Nanobody mutations against a polymerase beta nucleotidyltransferase domain

The target was a polymerase beta nucleotidyltransferase domain-containing protein from the Patescibacteria group.

Target sequence: MIKRKYLKEITKTICRIQPNKNAQFFIYGSSLIKKRFGDVDLGIMGDVKKVDIIKLKEEFTNSTLPYFVDVVNFNTASKAFKENVFNKKIVWIKP

Starting nanobody, numbered sequentially along the chain: DVQLVESGGGLVQPGGSLRLSCAASESISSFPGLAWYRQGPGEQRELVAVIIGRTTTFYADSVKGRFTISRDNAKNMVYLLMSNLRPEDTAVYYCNRGGEGPWGQGTQVTVSS

Predicted structure:
């Protein structure tokens, strides 16, 4: 399970890139379920610019977070992948 | 601590229509995503439809083209308009914020001749 302080840091990072108001962000995957995990999966959907994804990946790479943050654009993800993700626990991030 | 209360279920013939409603105890305008799930007899709960923000929607293949999810933030309501219903749509339907608890009682939909 990802700790609240790290969720807050991820939220701050998203706010810094000033995403479009219609862009939506959420955490999914093992960081919400397992006690030990290496990656945090961050999904992005809605009105998302490619440049914002690049900026966000760069911000997380340079951060002090103890995890790799895997940034995934759900607008281009397969339907089967999205269905599997939304069938499980997710946590919405409101920047 | 958001309470979500489902209603509008019932018995309907194949090919019929129903509109399910989900009333929230708090303002839903702050919720990025809202979803409908269903659980048939002896089955696990499965995703039916998701609405993200105001207009982005996603549907399970089994209901695509037949069901429509919508939200009315002013009324604090989420809807599922179901048309061309089939016996396999028989289930208890739930609304939720993305698969997180707590779950409501749900509303039973039974499609039978």
């Amino acid at each position: 399970m990802i700790k609240r302080k790290y969720l807050k840091e991820i939220t701050k990072t998203i706010c810094r890139i000033q995403p479009n108001k219609n862009a939506q962000f959420f955490i999914y995957g093992s960081s919400l379920i397992k006690k030990r995990f290496g990656d945090v999966d961050l999904g992005i959907m809605g009105d998302v610019k490619k440049v914002d994804i690049i900026k966000l990946k760069e911000e997380f790479t340079n951060s002090t977070l103890p995890y790799f943050v895997d940034v995934v654009n759900f607008n281009t993800a397969s339907k089967a992948f999205k269905e599997n993700v939304f069938n499980k626990k997710i946590v919405w991030i409101k920047p | 601590d958001v309470q979500l209360v489902e209603s509008g279920g019932g018995l309907v013939q194949p090919g019929g229509s129903l509109r399910l409603s989900c009333a929230a105890s708090e303002s839903i305008s702050s919720f990025p995503g809202l979803a409908w799930y269903r659980q048939g007899p002896g089955e696990q709960r499965e995703l039916v439809a998701v609405i993200i923000g105001r207009t982005t929607t996603f549907y399970a293949d089994s209901v695509k083209g037949r069901f429509t999810i919508s939200r009315d933030n002013a009324k604090n309501m989420v809807y599922l308009l179901m048309s061309n219903l089939r016996p396999e749509d028989t289930a208890v339907y739930y609304c939720n914020r993305g698969g997180e608890g707590p779950w409501g009682q749900g509303t039973q939909v039974t499609v039978s001749s």

All structures and outcomes were computed, and none was measured by experiment.

1. With phenylalanine 58 to lysine in the binder's CDR2, affinity was predicted to decrease. Neither the starting design nor this candidate settled into a reliable pose, so contacts could not explain the loss. The starting design remained the template.

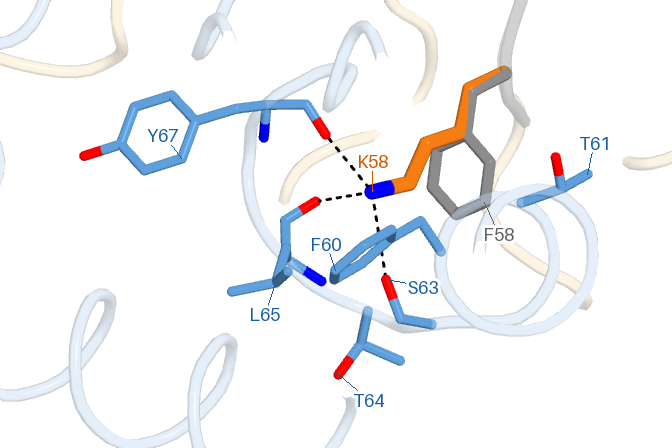
Phenylalanine 58 to lysine near target Phe60, Leu65 and Tyr67, with the old binder laid onto the new pose, the old side chain gray, the new one orange and target residues blue. Each close-up shows one of several predicted models, with close polar atoms joined by dashes; the text follows the consensus of the predictions, so the two can differ.

2. Given glycine 99 to tyrosine in CDR3, the model expected improved binding. Where the template had lacked a dependable placement, Tyr99 now lay against target Lys88 and Lys89. Its ring may have offered a broad surface for the lysines' hydrocarbon stems. This candidate became the template.

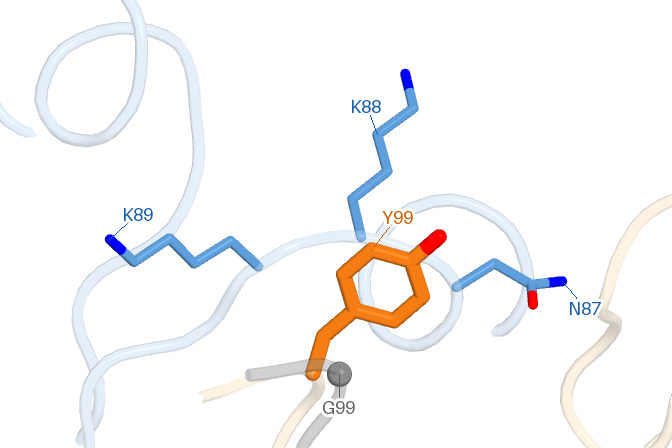
Glycine 99 to tyrosine, with target Asn87, Lys88 and Lys89.

3. For glycine 33 to alanine in CDR1 together with glycine 98 to phenylalanine in CDR3, predicted binding went down. In the template, Gly33 had grazed target Trp92, and Gly98 had shared a backbone hydrogen bond with target Ile90. The candidate had no reliable pose, and the two effects could not be separated. The pair was dropped.

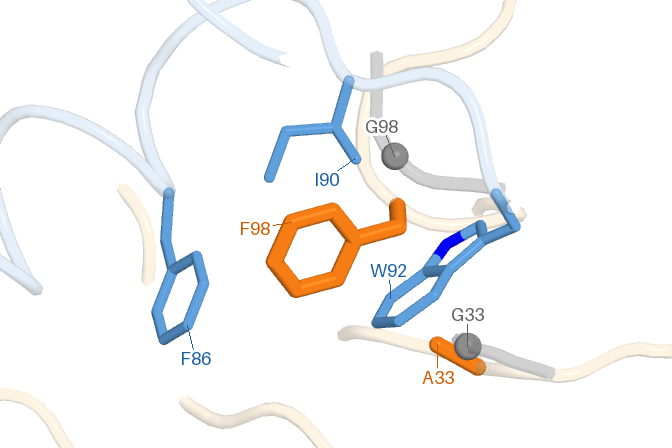
Glycine 98 to phenylalanine and glycine 33 to alanine, with target Phe86, Ile90 and Trp92.

4. The binder bearing arginine 54 to glutamate in CDR2 and glycine 98 to phenylalanine was predicted to stick far better than the template. Phe98 kept the backbone bond to target Ile90 and added packing against target Phe86, Ile90 and Trp92, a hydrophobic cluster well suited to an aromatic ring. Position 54 made no lasting contact before or after. Elsewhere, binder Tyr37 gained contact with target Asn87, and binder Leu47 and Asp61 with target Glu83, while hydrogen bonds from binder Leu47 to target Asn87 and binder Tyr59 to target Lys79 disappeared. The ring offered the readier explanation, but neither mutation was isolated. Both entered the template.

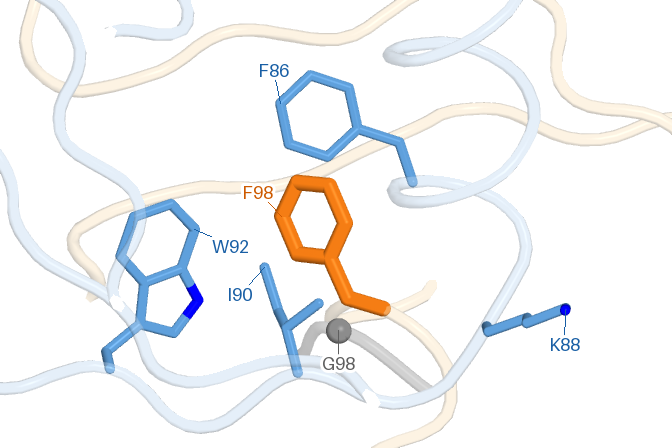
Glycine 98 to phenylalanine, with target Phe86, Lys88, Ile90 and Trp92.

5. In the event of glycine 33 to alanine alone, affinity was expected to fall sharply. Gly33 had only brushed target Trp92, yet Ala33 left the binder without a dependable pose. Perhaps there was no room for a methyl group, or CDR1 needed a backbone shape that glycine adopts most easily. This may also have accounted for candidate 3. Gly33 stayed.

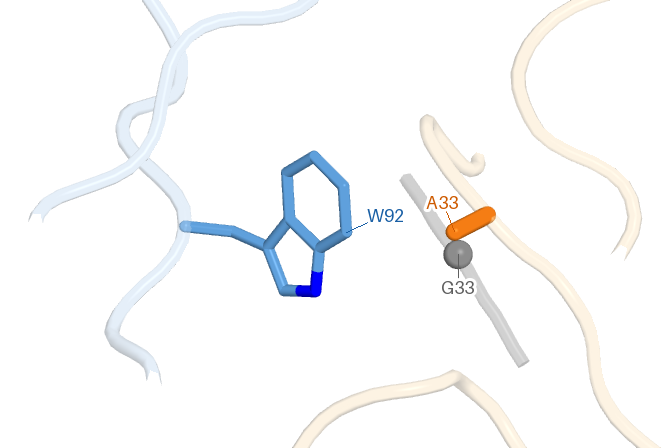
Glycine 33 to alanine, with target Trp92.

6. Given threonine 56 to isoleucine in CDR2 and tyrosine 99 to histidine, the model expected greatly diminished binding. Thr56 had rested on target Met45. Tyr99 had hydrogen-bonded to target Asn87, including its backbone, and packed along target Asn87, Lys88 and Lys89. No convincing pose remained. The shorter histidine might not have spanned those contacts, though either mutation could have been responsible. Neither was kept.

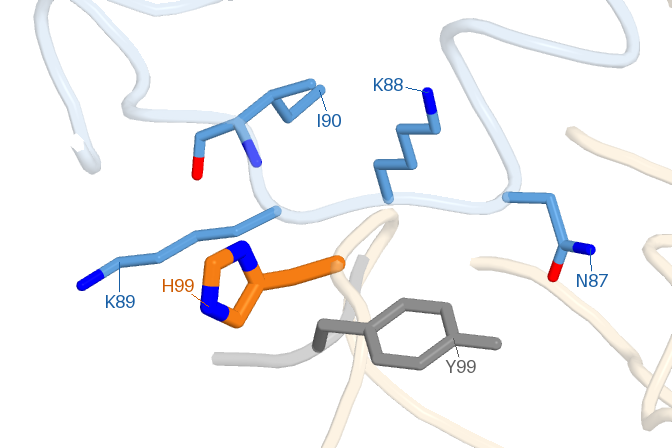
Tyrosine 99 to histidine, laid onto the earlier design's pose, with target Asn87, Lys88, Lys89 and Ile90.

7. For proline 32 to glycine in CDR1 with phenylalanine 98 to methionine, computed binding went down. Pro32 had packed against target Trp92 and Lys94, whereas Gly32 only skimmed target Gln24 and Trp92. Met98 retained the same partners as Phe98. Binder Leu47 regained its bond to target Asn87, but binder Ser30, Tyr37 and Asp61 lost contacts with target Lys94, Asn87 and Glu83, respectively. Removing the proline may have loosened CDR1, although methionine could also have contributed. The template stood.

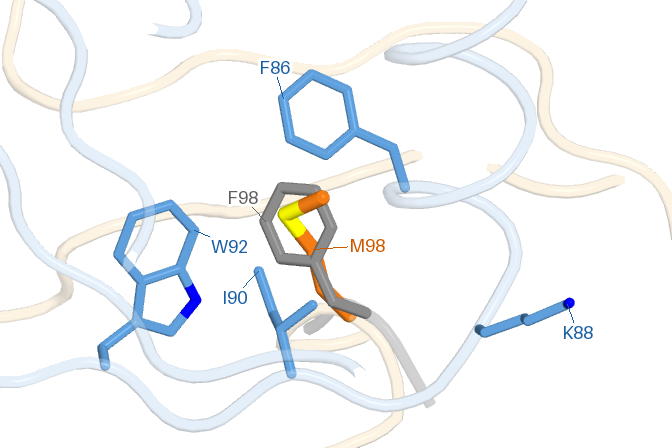
Phenylalanine 98 to methionine, with target Phe86, Lys88, Ile90 and Trp92.

8. The binder bearing tyrosine 99 to histidine and glutamate 100 to tryptophan, both in CDR3, was predicted to stick far worse than the template. Tyr99 had engaged target Asn87 through Lys89, while Glu100 had made only glancing contact with target Lys89 and Ile90. The candidate could not be placed with confidence. This second loss with His99 cast suspicion on it without isolating it, and both mutations were discarded.

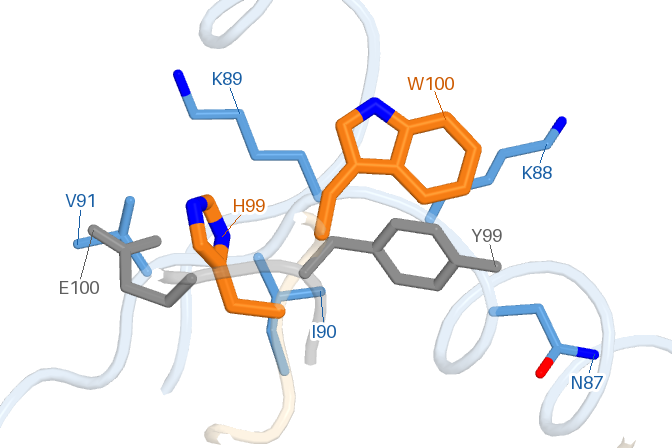
Tyrosine 99 to histidine and glutamate 100 to tryptophan, with target Asn87 through Val91.

9. With phenylalanine 58 to tyrosine, affinity was predicted to decrease steeply. Phe58 had lain against Lys79, Lys82, Glu83 and Phe86 on a target helix. Tyr58 gained a hydrogen bond to the backbone of target Lys79 but kept packing only on Lys79 and Glu83. Binder Tyr37 and Asp61 also lost their contacts with target Asn87 and Glu83. Accommodating the hydroxyl probably shifted the ring, costing more than the new bond returned. Phe58 stayed.

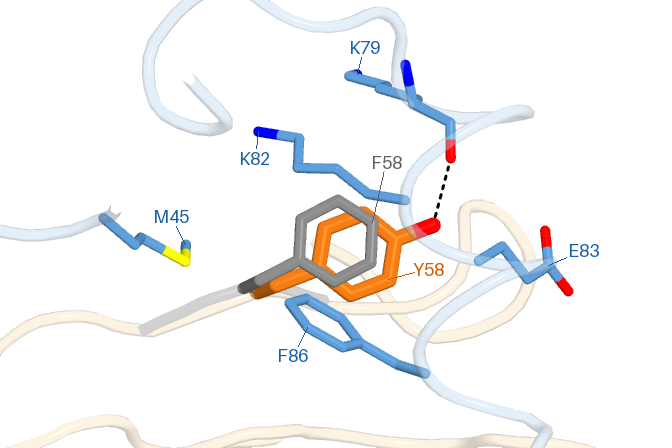
Phenylalanine 58 to tyrosine, with target Met45, Lys79, Lys82, Glu83 and Phe86.

10. Given valine 50 to glycine in CDR2, the model expected much weaker binding. Val50 had packed on target Phe86, while Gly50 made no persistent contact. Binder Tyr37 lost target Asn87, and binder Leu47 and Asp61 lost target Glu83, although Leu47 gained a bond to target Asn87. Removing the side chain probably left a gap beside the target's ring. Val50 was retained.

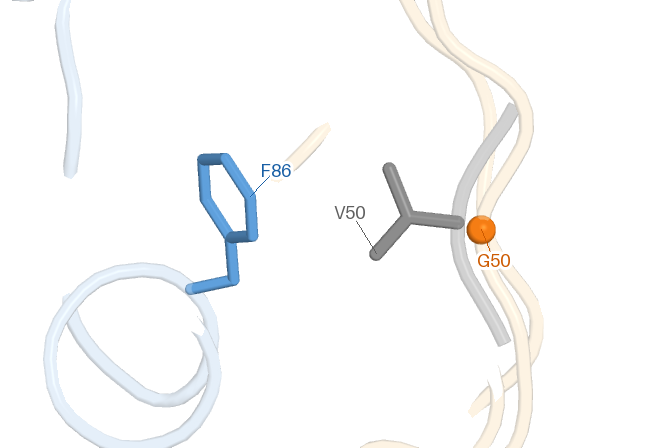
Valine 50 to glycine, with target Phe86.

11. For phenylalanine 58 to methionine, predicted binding went far down. The ring's packing along the target helix gave way to an uncertain pose. Methionine is also hydrophobic, so the site seemed to need a flat, rigid shape as well. The template was unchanged.

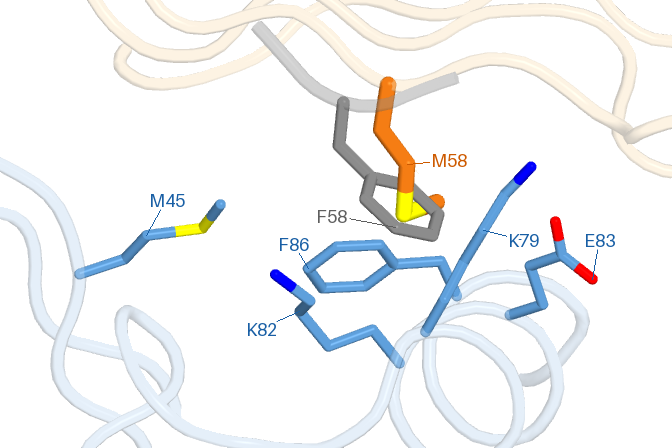
Phenylalanine 58 to methionine, with target Met45, Lys79, Lys82, Glu83 and Phe86.

12. The binder bearing serine 30 to glutamine in CDR1 and glycine 53 to glutamine in CDR2 was predicted to stick much less well than the template. Ser30 had formed a backbone hydrogen bond with target Lys94, and Gly53 had lightly touched target Gln24. No reliable pose emerged. Either larger side chain might have crowded the interface or reshaped its loop. Neither was carried forward.

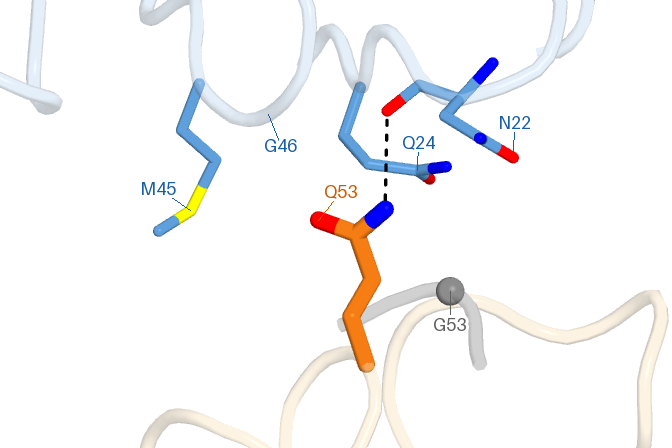
Glycine 53 to glutamine, with target Asn22, Gln24, Met45 and Gly46.

13. In the event of glycine 53 to glutamate with tyrosine 99 to serine, affinity was expected to drop heavily. The candidate had no trustworthy pose. Serine kept a hydroxyl but lacked the ring that had covered target Asn87 through Lys89, while glutamate added bulk and charge near target Gln24. Either could have caused the loss, and the template remained.

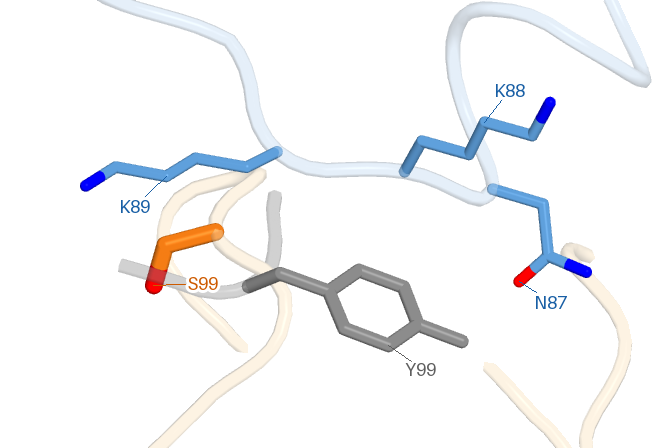
Tyrosine 99 to serine, laid onto the earlier design's pose, with target Asn87, Lys88 and Lys89.

14. Given glutamate 100 to valine, the model expected severely diminished binding. The pose became uncertain, which Glu100's faint contacts with target Lys89 and Ile90 did not explain. Its negative charge may have complemented the nearby target lysines, an attraction that the tryptophan of candidate 8 would also have removed. Glu100 stayed.

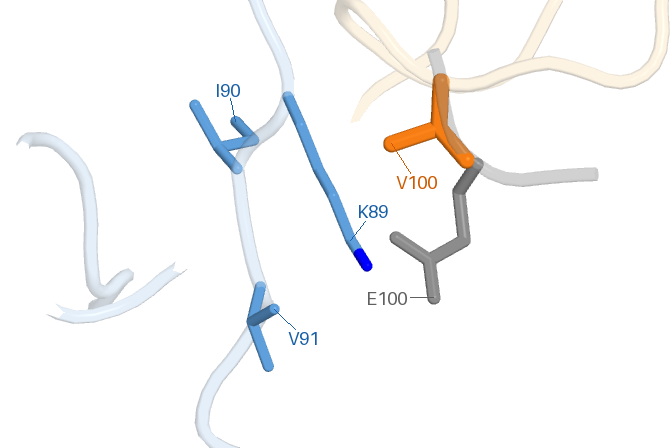
Glutamate 100 to valine, laid onto the earlier design's pose, with target Lys89, Ile90 and Val91.

15. For phenylalanine 58 to glutamine, computed binding went sharply down. The packing on target Lys79, Lys82, Glu83 and Phe86 again gave way to an unreliable pose. Although three of those residues are charged, the site apparently preferred a nonpolar ring against their stems to a polar partner. Phe58 was kept.

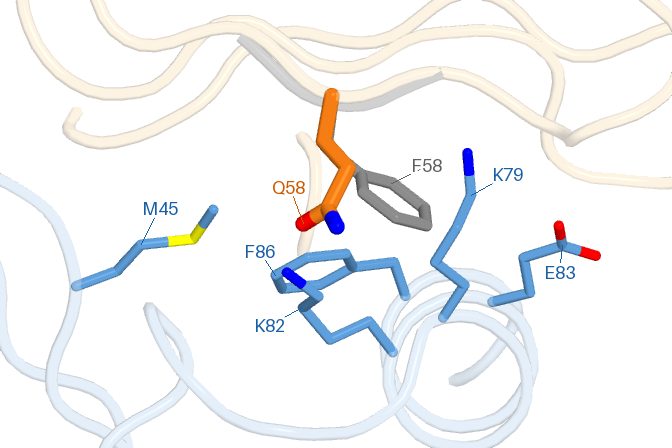
Phenylalanine 58 to glutamine, laid onto the earlier design's pose, with target Met45, Lys79, Lys82, Glu83 and Phe86.

16. The binder bearing isoleucine 52 to alanine in CDR2 was predicted to stick better than the template. Ile52 had packed on target Gln24, Met45, Phe86 and Trp92, and Ala52 kept all but Phe86. Binder Leu47 also lost its packing on target Glu83. These losses did not explain the gain, though the smaller side chain may have relieved crowding. This candidate became the template.

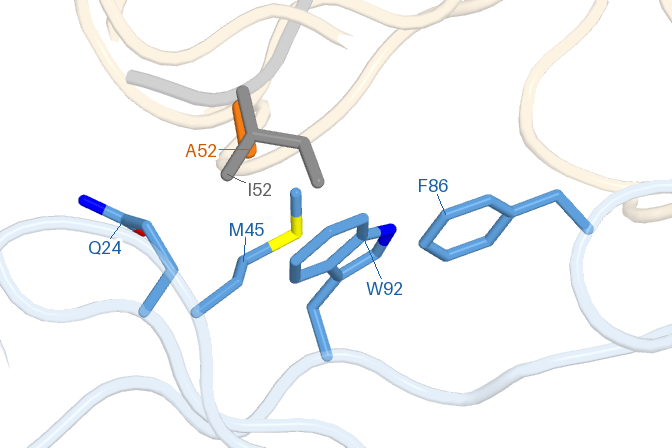
Isoleucine 52 to alanine, with target Gln24, Met45, Phe86 and Trp92.

17. With threonine 56 to isoleucine alone, affinity was predicted to stay about the same. Thr56 had packed on target Met45 and Gly46, and Ile56 added target Gln24 without evident benefit. This tolerance pointed to His99 as the problem in candidate 6, although the template had since changed. Thr56 was retained.

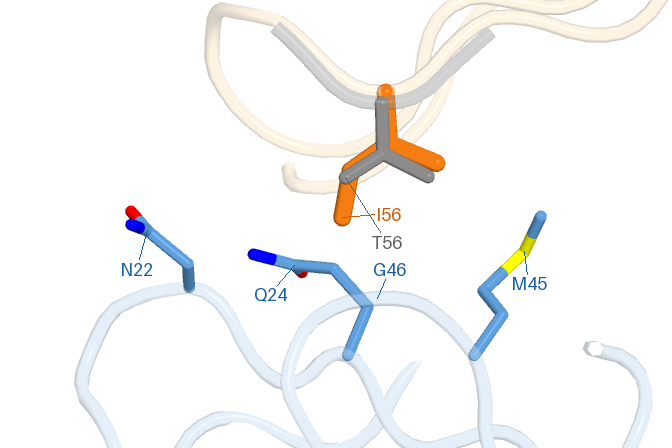
Threonine 56 to isoleucine, with target Asn22, Gln24, Met45 and Gly46.

The best design was candidate 16, carrying Ala52, Glu54, Phe98 and Tyr99. It had a confidently modelled interface and was predicted to bind far better than the starting nanobody.

Final sequence: DVQLVESGGGLVQPGGSLRLSCAASESISSFPGLAWYRQGPGEQRELVAVIAGETTTFYADSVKGRFTISRDNAKNMVYLLMSNLRPEDTAVYYCNRFYEGPWGQGTQVTVSS

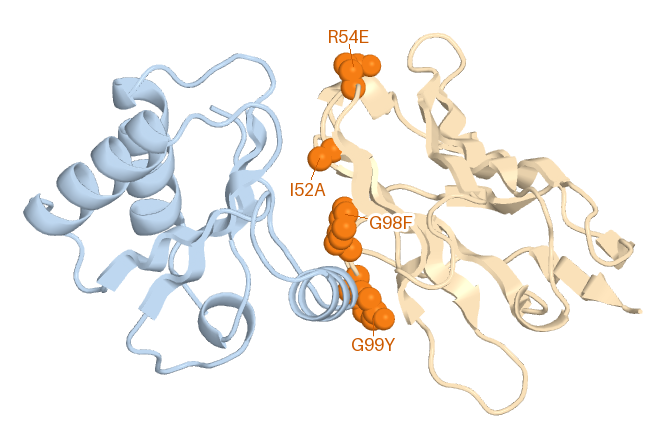
The final complex, with the target pale blue, the binder pale orange and side chains differing from the start as orange spheres.

The predictions favored hydrophobic cover for target Phe86, Ile90 and Trp92. Binder Phe98 reached all three, with Leu47, Val50 and Phe58 also meeting Phe86, and Pro32 and Ala52 meeting Trp92. Position 58 favored phenylalanine against the target helix, and position 99 favored tyrosine, which packed on the target's lysine pair and hydrogen-bonded to its Asn87. Polar contacts completed the interface: binder Asp61 formed a salt bridge with target Lys79, and binder Ser30, Tyr37 and Arg45 hydrogen-bonded to target Lys94, Phe86 and Asn87, respectively.

The predictions also favored small residues at binder positions 33 and 52, glycine and alanine respectively, and glutamate at 100, while 56 accepted threonine or isoleucine. They argued against replacing Phe58, even with tyrosine, removing the Val50 side chain, enlarging Gly33 or making position 100 hydrophobic. Changes to Ser30, Pro32 and Gly53, and replacements of Phe98 and Tyr99, also looked unfavorable, but that evidence came only from paired mutations.